The starting design is a nanobody directed at the molybdenum cofactor biosynthesis protein MoaD. Every structure and binding effect described here comes from computation, and none has been measured.

Target sequence: MKPTSHVTVVRLYASLRELAGEREIDVALPEGTTIRDPLNRLVELRPVLTERLLDQDGNIPRSVNVFVNGRDIRHLSGLDTPVMPNDEVTILPPAAGGGA

Starting nanobody: QVQLQESGGGLVQAGGSLRLSCAASGTTVSEVISGWYRQAPGKEREFVAAINSGGTANYADSVKGRFTISRDNAKNTVYLQMNSLKPEDTAVYYCAVLQLDRRTGMFIRYWGQGTQVTVSS

The two are predicted to dock like this:
């Protein structure tokens, strides 16, 4: 069997997009991953995002919303929510008309 | 326990160079994301540069082309070479590492105590 890595598209909005310099980032992930993996990968690829994506304890700040295919992970399994090949992950920063 | 000790800061004239060092213990710099942040008086701490476990470096736009992050795995030390320094680079510079916490599966960040860099015009 070929490599099991799959691409997940992470969409960044508002101030996150400004900091990252990109609207979308393709993330190659192994099969059987959860939302932890694209978040950690984003931090690895764009460390400037760390303060916005993770608090000191490694949790997602309450003000940041993460969606998998339009569904808020807080209504799913949180950080344990499965991410499948070609899933779309969306990250929204705090509600802010002031960001880019 | 992760401990980070910065050194190499000081006073330098604009256009000059400095090299900061961050000696790490309790972690292995080749296995973590290592980076530098800075905080100017009255401002929030901001990202400067990072190097991931694979050796890929990323920089803030304000320092790109002037600063270079590197590491020496044998000495377990991370460096920031700062060239063409400007007065706006004046800040306390902090070393940081991001270590994957096996309990949570998420990165946890550890900080050094900081080293002062002052660039005079």
């Amino acid at each position: 069997m070929k490599p099991t890595s799959h691409v997940t598209v992470v969409r960044l909005y508002a101030s996150l997009r400004e900091l990252a310099g990109e609207r979308e980032i393709d993330v190659a992930l192994p099969e059987g991953t959860t939302i932890r993996d694209p978040l950690n990968r984003l931090v690895e690829l764009r460390p400037v995002l760390t303060e916005r994506l993770l608090d000191q304890d490694g949790n997602i700040p309450r003000s940041v919303n993460v969606f998998v295919n339009g569904r808020d992970i807080r209504h799913l399994s949180g950080l344990d929510t499965p991410v499948m090949p070609n899933d779309e992950v969306t990250i929204l920063p705090p509600a802010a008309g002031g960001g880019a | 326990q992760v401990q980070l000790q910065e050194s190499g800061g000081g006073l330098v004239q604009a256009g000059g160079s400095l090299r900061l060092s961050c000696a790490a213990s309790g972690t292995t710099v080749s296995e973590v994301i290592s980076g530098w942040y800075r905080q100017a008086p009255g401002k929030e701490r901001e990202f400067v540069a990072a190097i991931n476990s694979g050796g890929t470096a990323n920089y803030a736009d304000s320092v790109k082309g002037r600063f270079t992050i590197s590491r020496d795995n044998a000495k377990n030390t991370v460096y920031l070479q700062m060239n063409s320094l400007k007065p706006e680079d004046t800040a306390v510079y902090y070393c940081a590492v991001l270590q994957l916490d096996r309990r949570t599966g998420m990165f946890i960040r550890y900080w050094g105590q900081g080293t002062q860099v002052t660039v005079s015009s």

Residues are numbered sequentially along each chain, without an antibody numbering scheme. The nanobody sits against a helical stretch of the target and its adjoining loops. Binder I33, in CDR1, rests on target V43 and E44, while framework F47 and CDR2 residues A50 and N58 gather around target P47. CDR3 covers much of the rest, with binder F107 against target N40 and V43, and binder L98 and R109 against target T50. Each mutant is made from, and compared with, the best design so far, called the working design.

Were the binder to take on N58→D/G105→K, the predicted result would be an improvement in binding. In CDR2, N58 only touches target P47, whereas D58 forms a salt bridge with target R46 and a hydrogen bond to the V48 backbone. In CDR3, K105 keeps the glycine's backbone hydrogen bond to target N40, lies along R36 and pairs with D37. The pose shifts, and binder Y37 gains a hydrogen bond to target E51 while binder T104 and M106 lose touch with R36. Both new charges meet opposite ones, but their contributions cannot be separated. This mutant becomes the working design.

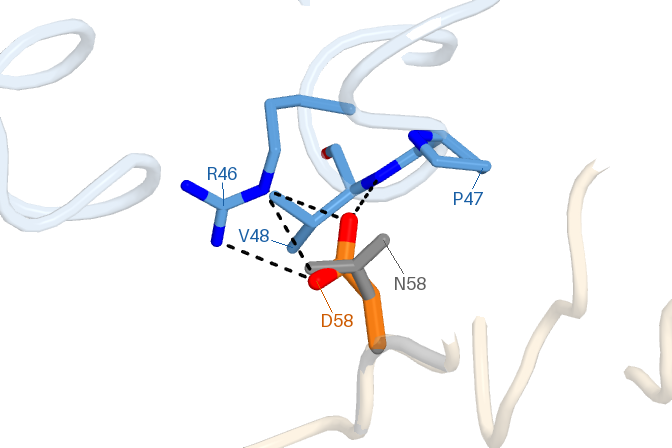
N58→D near target R46, P47 and V48, with the old binder laid onto the new pose, the old side chain gray, the new one orange and target residues blue. Each close-up shows one of several predicted models, with close polar atoms joined by dashes; the description keeps to bonds found in a majority of the models.

Here L98→Y/R109→S is examined in CDR3. Predicted binding is greatly diminished, and no reliable pose emerges. In the working design, L98 lies against target L54 and R109 forms a salt bridge with target E51. Serine cannot supply that charge and tyrosine needs more room, so either could be responsible.

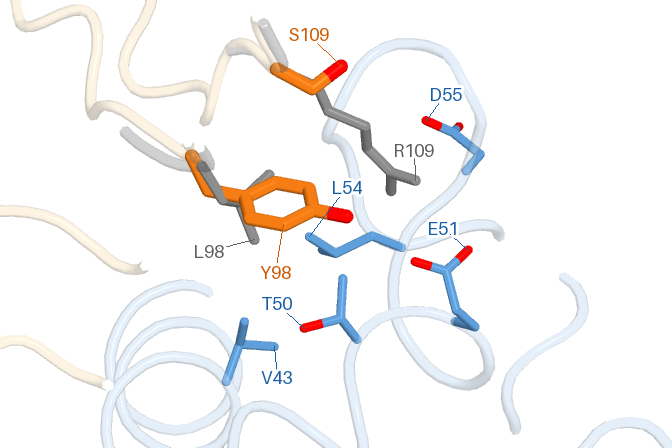
L98→Y/R109→S laid onto the earlier pose, near target T50, E51 and L54.

As for the L100→Y/M106→K mutant, it is expected to bind worse. Y100 keeps the leucine's contact with target N40 and adds a hydrogen bond to it. Further along CDR3, M106 rests on target D57 and N59, but K106 only grazes R36 and N59. The lost packing may outweigh the new bond, although neither mutation is isolated.

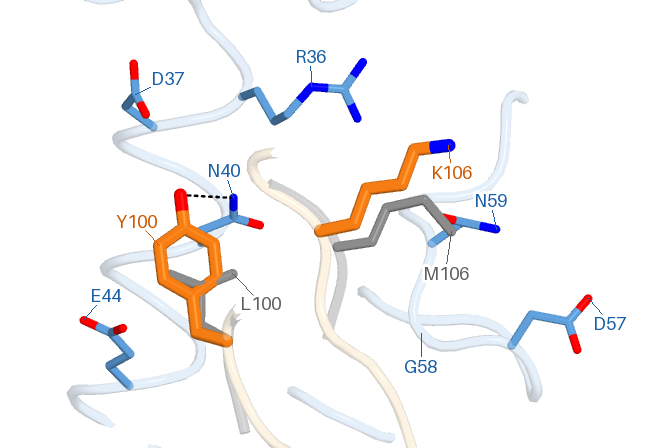
L100→Y/M106→K near target R36, N40, D57 and N59.

Relative to the working design, L98→Y alone makes the predicted interaction weaker. The ring keeps the contact with target L54 and reaches T50, and binder R109 picks up target Q56. However, binder Y37 loses target E51 and binder L100 loses target N40, suggesting that the extra bulk unsettles other contacts. The loss is milder than with L98→Y/R109→S, which implies that removing the arginine adds to the damage.

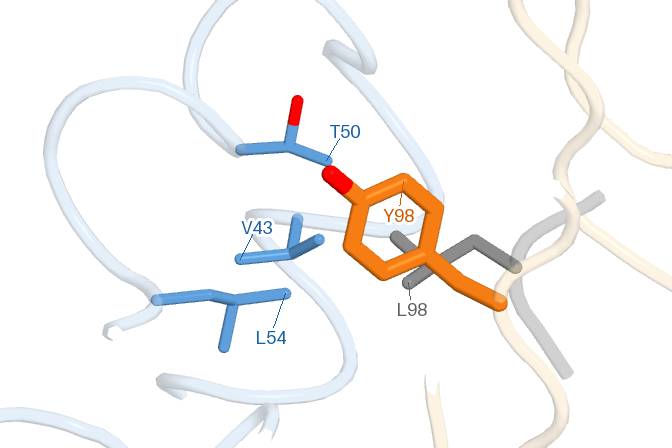
L98→Y near target V43, T50 and L54.

Introducing I33→N in CDR1 would bring a large improvement in predicted binding. Isoleucine offers only nonpolar contact to target V43, E44 and P47, whereas asparagine hydrogen-bonds to the backbone of V43 and E44. These residues lie near the end of a helix, where carbonyl groups often lack partners, so a small amide probably suits the spot. Binder N52 gives up its bond to the E44 backbone, and binder R109 gains one to the target D55 backbone. N33 joins the working design.

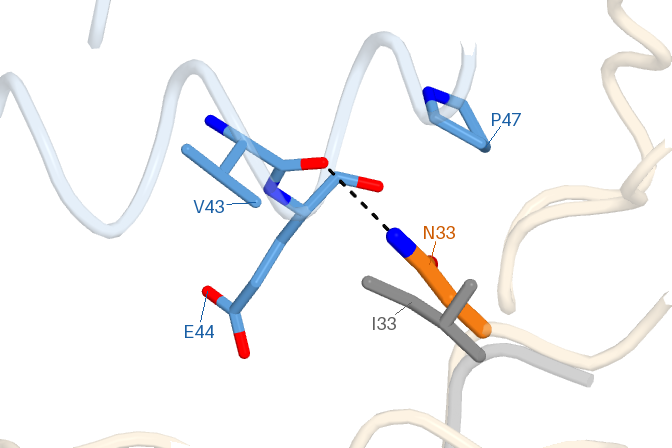
I33→N near target V43, E44 and P47.

Next, D58→K is examined. Modelled binding is sharply diminished, and the binder cannot be placed with confidence. Lysine puts a positive charge where aspartate pairs with target R46, and it cannot accept a hydrogen bond from the V48 backbone. Repulsion and the lost bonds are the likely causes.

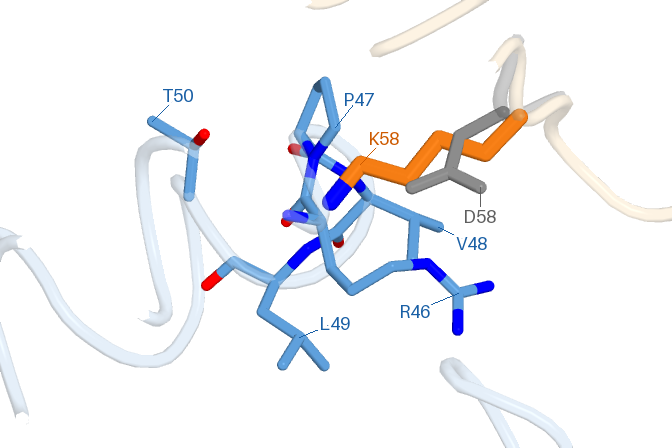
D58→K laid onto the earlier pose, near target R46, P47 and V48.

The F107→Y mutant is predicted to bind the target worse. This CDR3 phenylalanine nestles among target N40, V43, E44, L54 and G58, and its backbone bonds to that of G58. Tyrosine keeps that bond and adds one to the N40 backbone, but no longer packs against E44 or G58. The site seems to favor a snug, nonpolar ring over an added hydroxyl.

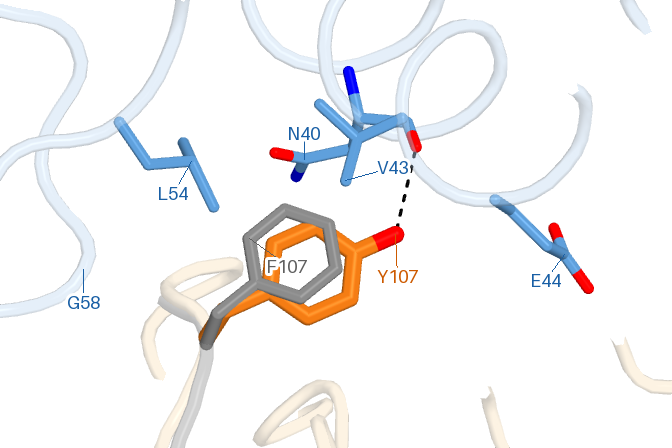
F107→Y near target N40, V43, E44, L54 and G58.

Compared with the working design, N33→K/F107→P makes the computed interaction far weaker, leaving no dependable pose. Lysine is much longer than the amide that bonds to the target V43 and E44 backbone. Proline lacks both the aromatic ring and a backbone NH, which may endanger the pairing with target G58. Either could explain the loss.

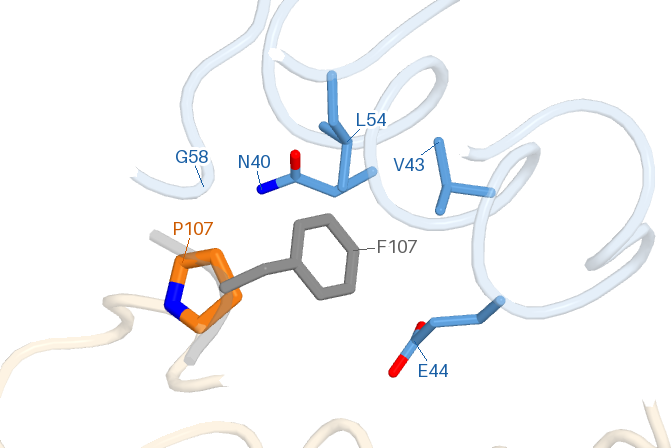
F107→P laid onto the earlier pose, near target N40, V43, L54 and G58.

Were the binder to acquire L100→V/F107→L, the expected result would be a severe loss of binding. No convincing complex is found. Both CDR3 positions stay hydrophobic but shrink, and both original side chains touch target N40, so size and shape probably matter here as well as hydrophobicity.

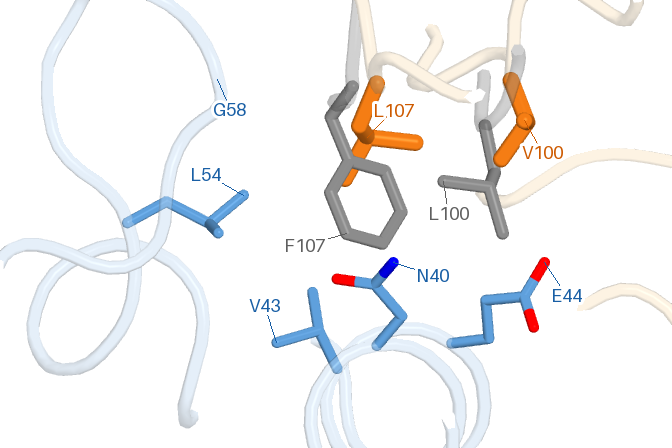
L100→V/F107→L laid onto the earlier pose, near target N40, V43 and L54.

When N33→L/L100→T is examined, predicted binding is much diminished and the pose is uncertain. Leucine is close to asparagine in size, but its side chain cannot hydrogen-bond to the target V43 and E44 backbone. Threonine shortens the side chain that reaches target N40. The two effects cannot be told apart.

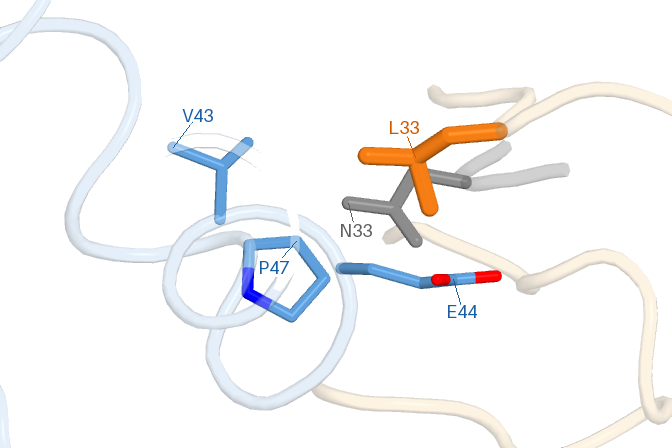
N33→L near target V43, E44 and P47.

For the N52→Q/R109→Y mutant, the prediction is far worse binding, with no trustworthy placement. In CDR2, N52 bonds to the target L45 backbone and touches P47, a geometry that the longer glutamine may miss. Tyrosine at 109 cannot reproduce the salt bridge with target E51 and may also forfeit the bond to the D55 backbone.

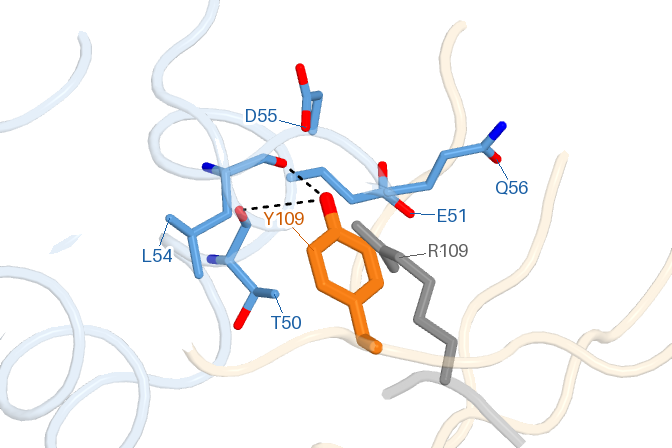
R109→Y near target E51, D55 and Q56.

Relative to the working design, Y59→F/M106→Y makes the predicted interaction stronger. Position 59, in CDR2, only brushes target V48 with either side chain. M106 now touches just target N59, whereas Y106 spreads over both G58 and N59. A flat ring can lie close against a glycine-containing loop, which is a plausible source of the gain, although F59 may contribute. Both mutations are carried forward.

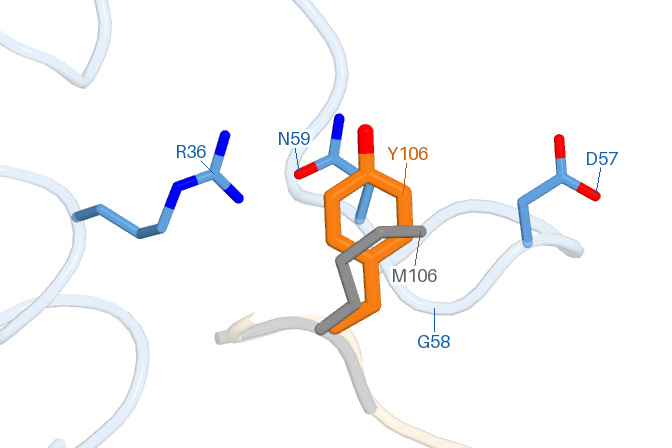
M106→Y near target D57, G58 and N59.

Adopting L98→G/K105→F would result in a large loss of predicted binding, with no well-defined pose. Glycine removes the side chain that meets target L54 and may loosen CDR3. Phenylalanine puts a rigid, uncharged ring where lysine lies along target R36 and pairs with D37. The pair does not reveal which matters more.

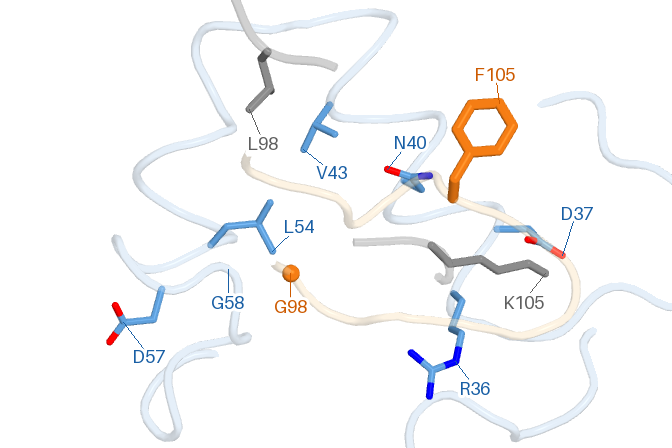
L98→G/K105→F near target R36, D37 and L54.

Here N33→I/Y106→M, which restores two starting residues, is examined. Computed binding is greatly diminished. I33 still touches target V43, E44 and P47 but loses the backbone hydrogen bonds, and M106 keeps target N59 but loses G58. Binder N52 regains its bond to the E44 backbone, apparently without compensating. The result agrees with the large effect of I33→N alone.

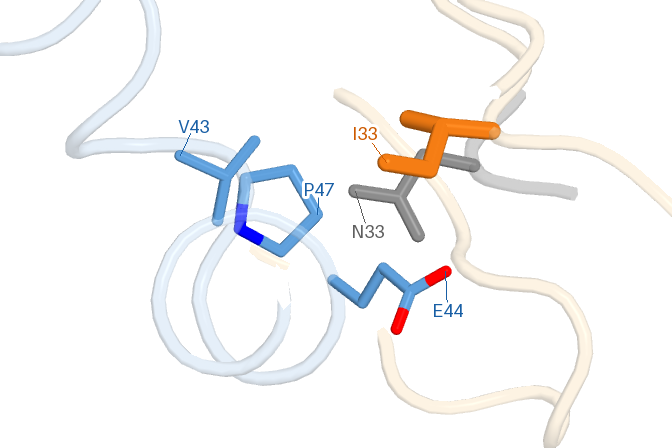
N33→I near target V43, E44 and P47.

The K105→L mutant is expected to bind about the same. Leucine still lies along target R36 and keeps the backbone bond to N40, while the salt bridge with D37 disappears, as does the contact of binder L100 with target E44. That bridge seems to add little, as is common when charges are exposed to water. The working design keeps K105.

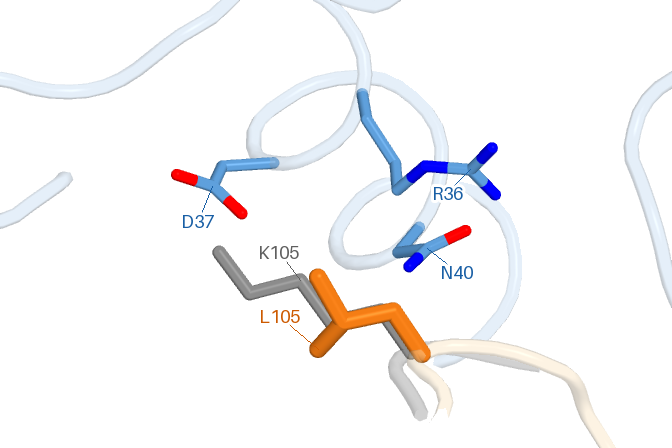
K105→L near target R36, D37 and N40.

Against the working design, Y106→S/F107→Q makes the modelled interaction weaker. S106 trades packing on target G58 and N59 for a hydrogen bond to N59. Q107 bonds to target E44 and the N40 backbone, but no longer packs against V43, E44 or G58. Binder L100 and R102 also lose their target contacts. The new polar bonds appear to be a poor exchange for the aromatic surfaces.

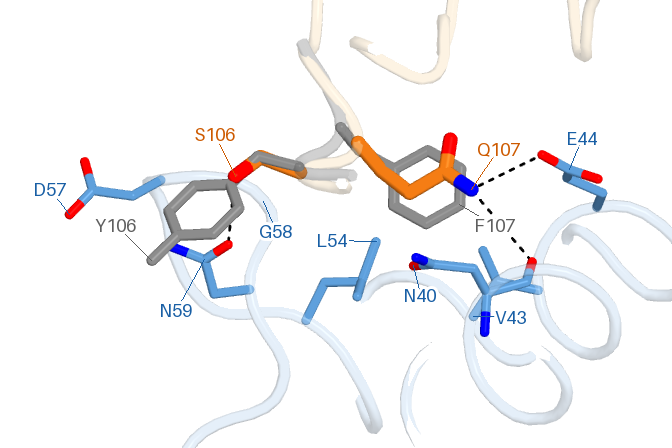
Y106→S/F107→Q near target N40, V43, E44, G58 and N59.

Were the binder to take on N52→R/F107→Y, the predicted result would be a steep loss of binding. No credible pose remains. F107→Y alone costs less in an earlier working design, which casts suspicion on R52. A long, positive side chain probably fits poorly where asparagine meets the target L45 backbone and P47.

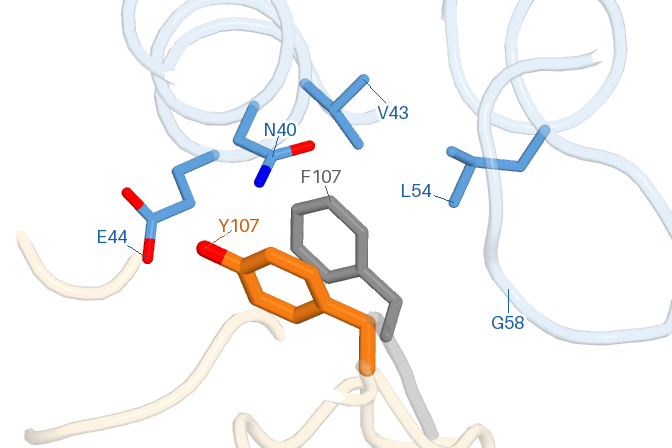
F107→Y laid onto the earlier pose, near target N40, V43, L54 and G58.

Now R102→I is examined in CDR3. Predicted binding is essentially unaffected. The arginine's salt bridge with target E44 goes, isoleucine finds no lasting partner, and binder L100 slips away from E44. These contacts therefore seem dispensable. With nothing gained, R102 stays.

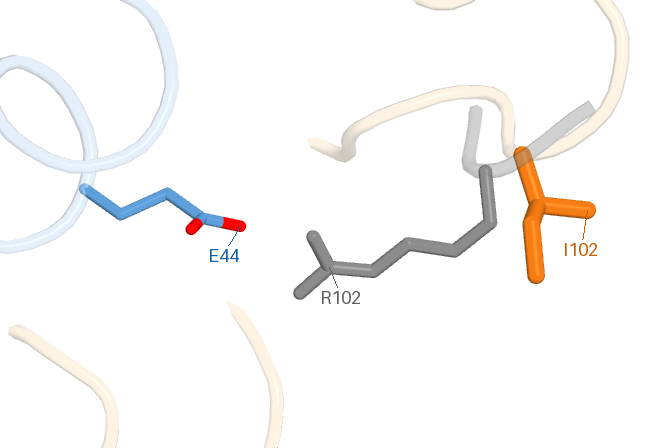
R102→I near target E44.

The L100→A mutant is predicted to bind far worse. Leucine rests on target N40 and E44, whereas alanine only skims E44, and binder R102 loses its salt bridge. Since the preceding mutant gives up those E44 contacts without cost, the likelier cause is lost packing against N40, or lost support for the shape of CDR3.

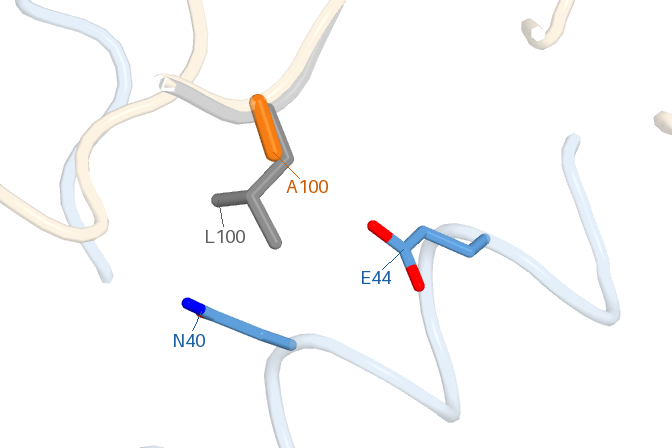
L100→A near target N40 and E44.

The best design overall thus carries I33→N/N58→D/Y59→F/G105→K/M106→Y. It is predicted to bind far better than the starting nanobody, and its interface is modelled with confidence.

Final nanobody: QVQLQESGGGLVQAGGSLRLSCAASGTTVSEVNSGWYRQAPGKEREFVAAINSGGTADFADSVKGRFTISRDNAKNTVYLQMNSLKPEDTAVYYCAVLQLDRRTKYFIRYWGQGTQVTVSS

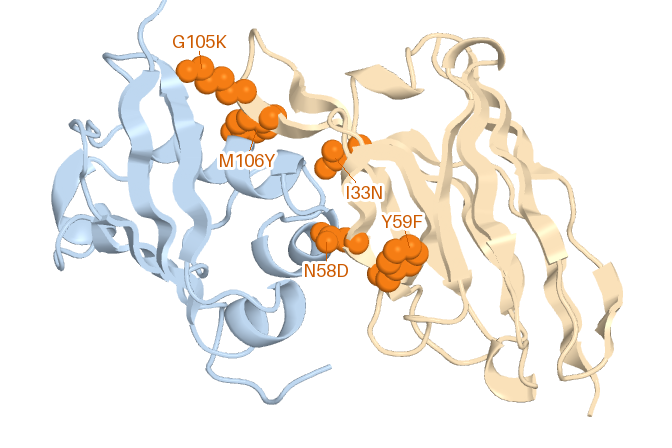
The whole final complex, with the target pale blue, the binder pale orange and side chains that differ from the start as orange spheres.

The predictions favor short polar side chains aimed at the target's backbone, alongside closely fitted hydrophobic ones. Single mutations give the clearest support: asparagine at binder position 33 for the V43 and E44 backbone, aspartate at 58 for R46 and V48, leucine at 100 against N40, leucine at 98 against L54, and phenylalanine at 107 among N40, V43, L54 and G58. Paired mutations suggest, less firmly, keeping asparagine at 52 for the L45 backbone, tyrosine at 106 over G58 and N59, and arginine at 109 for E51.

Salt bridges are not equally valuable, since those from binder 102 to target E44 and from binder 105 to target D37 can each be removed with little predicted change. The changes to avoid are a positive charge facing target R46, a nonpolar residue at binder 33, extra bulk at 98, a smaller side chain at 100, and any trade of the close packing at 107 for an additional hydrogen bond.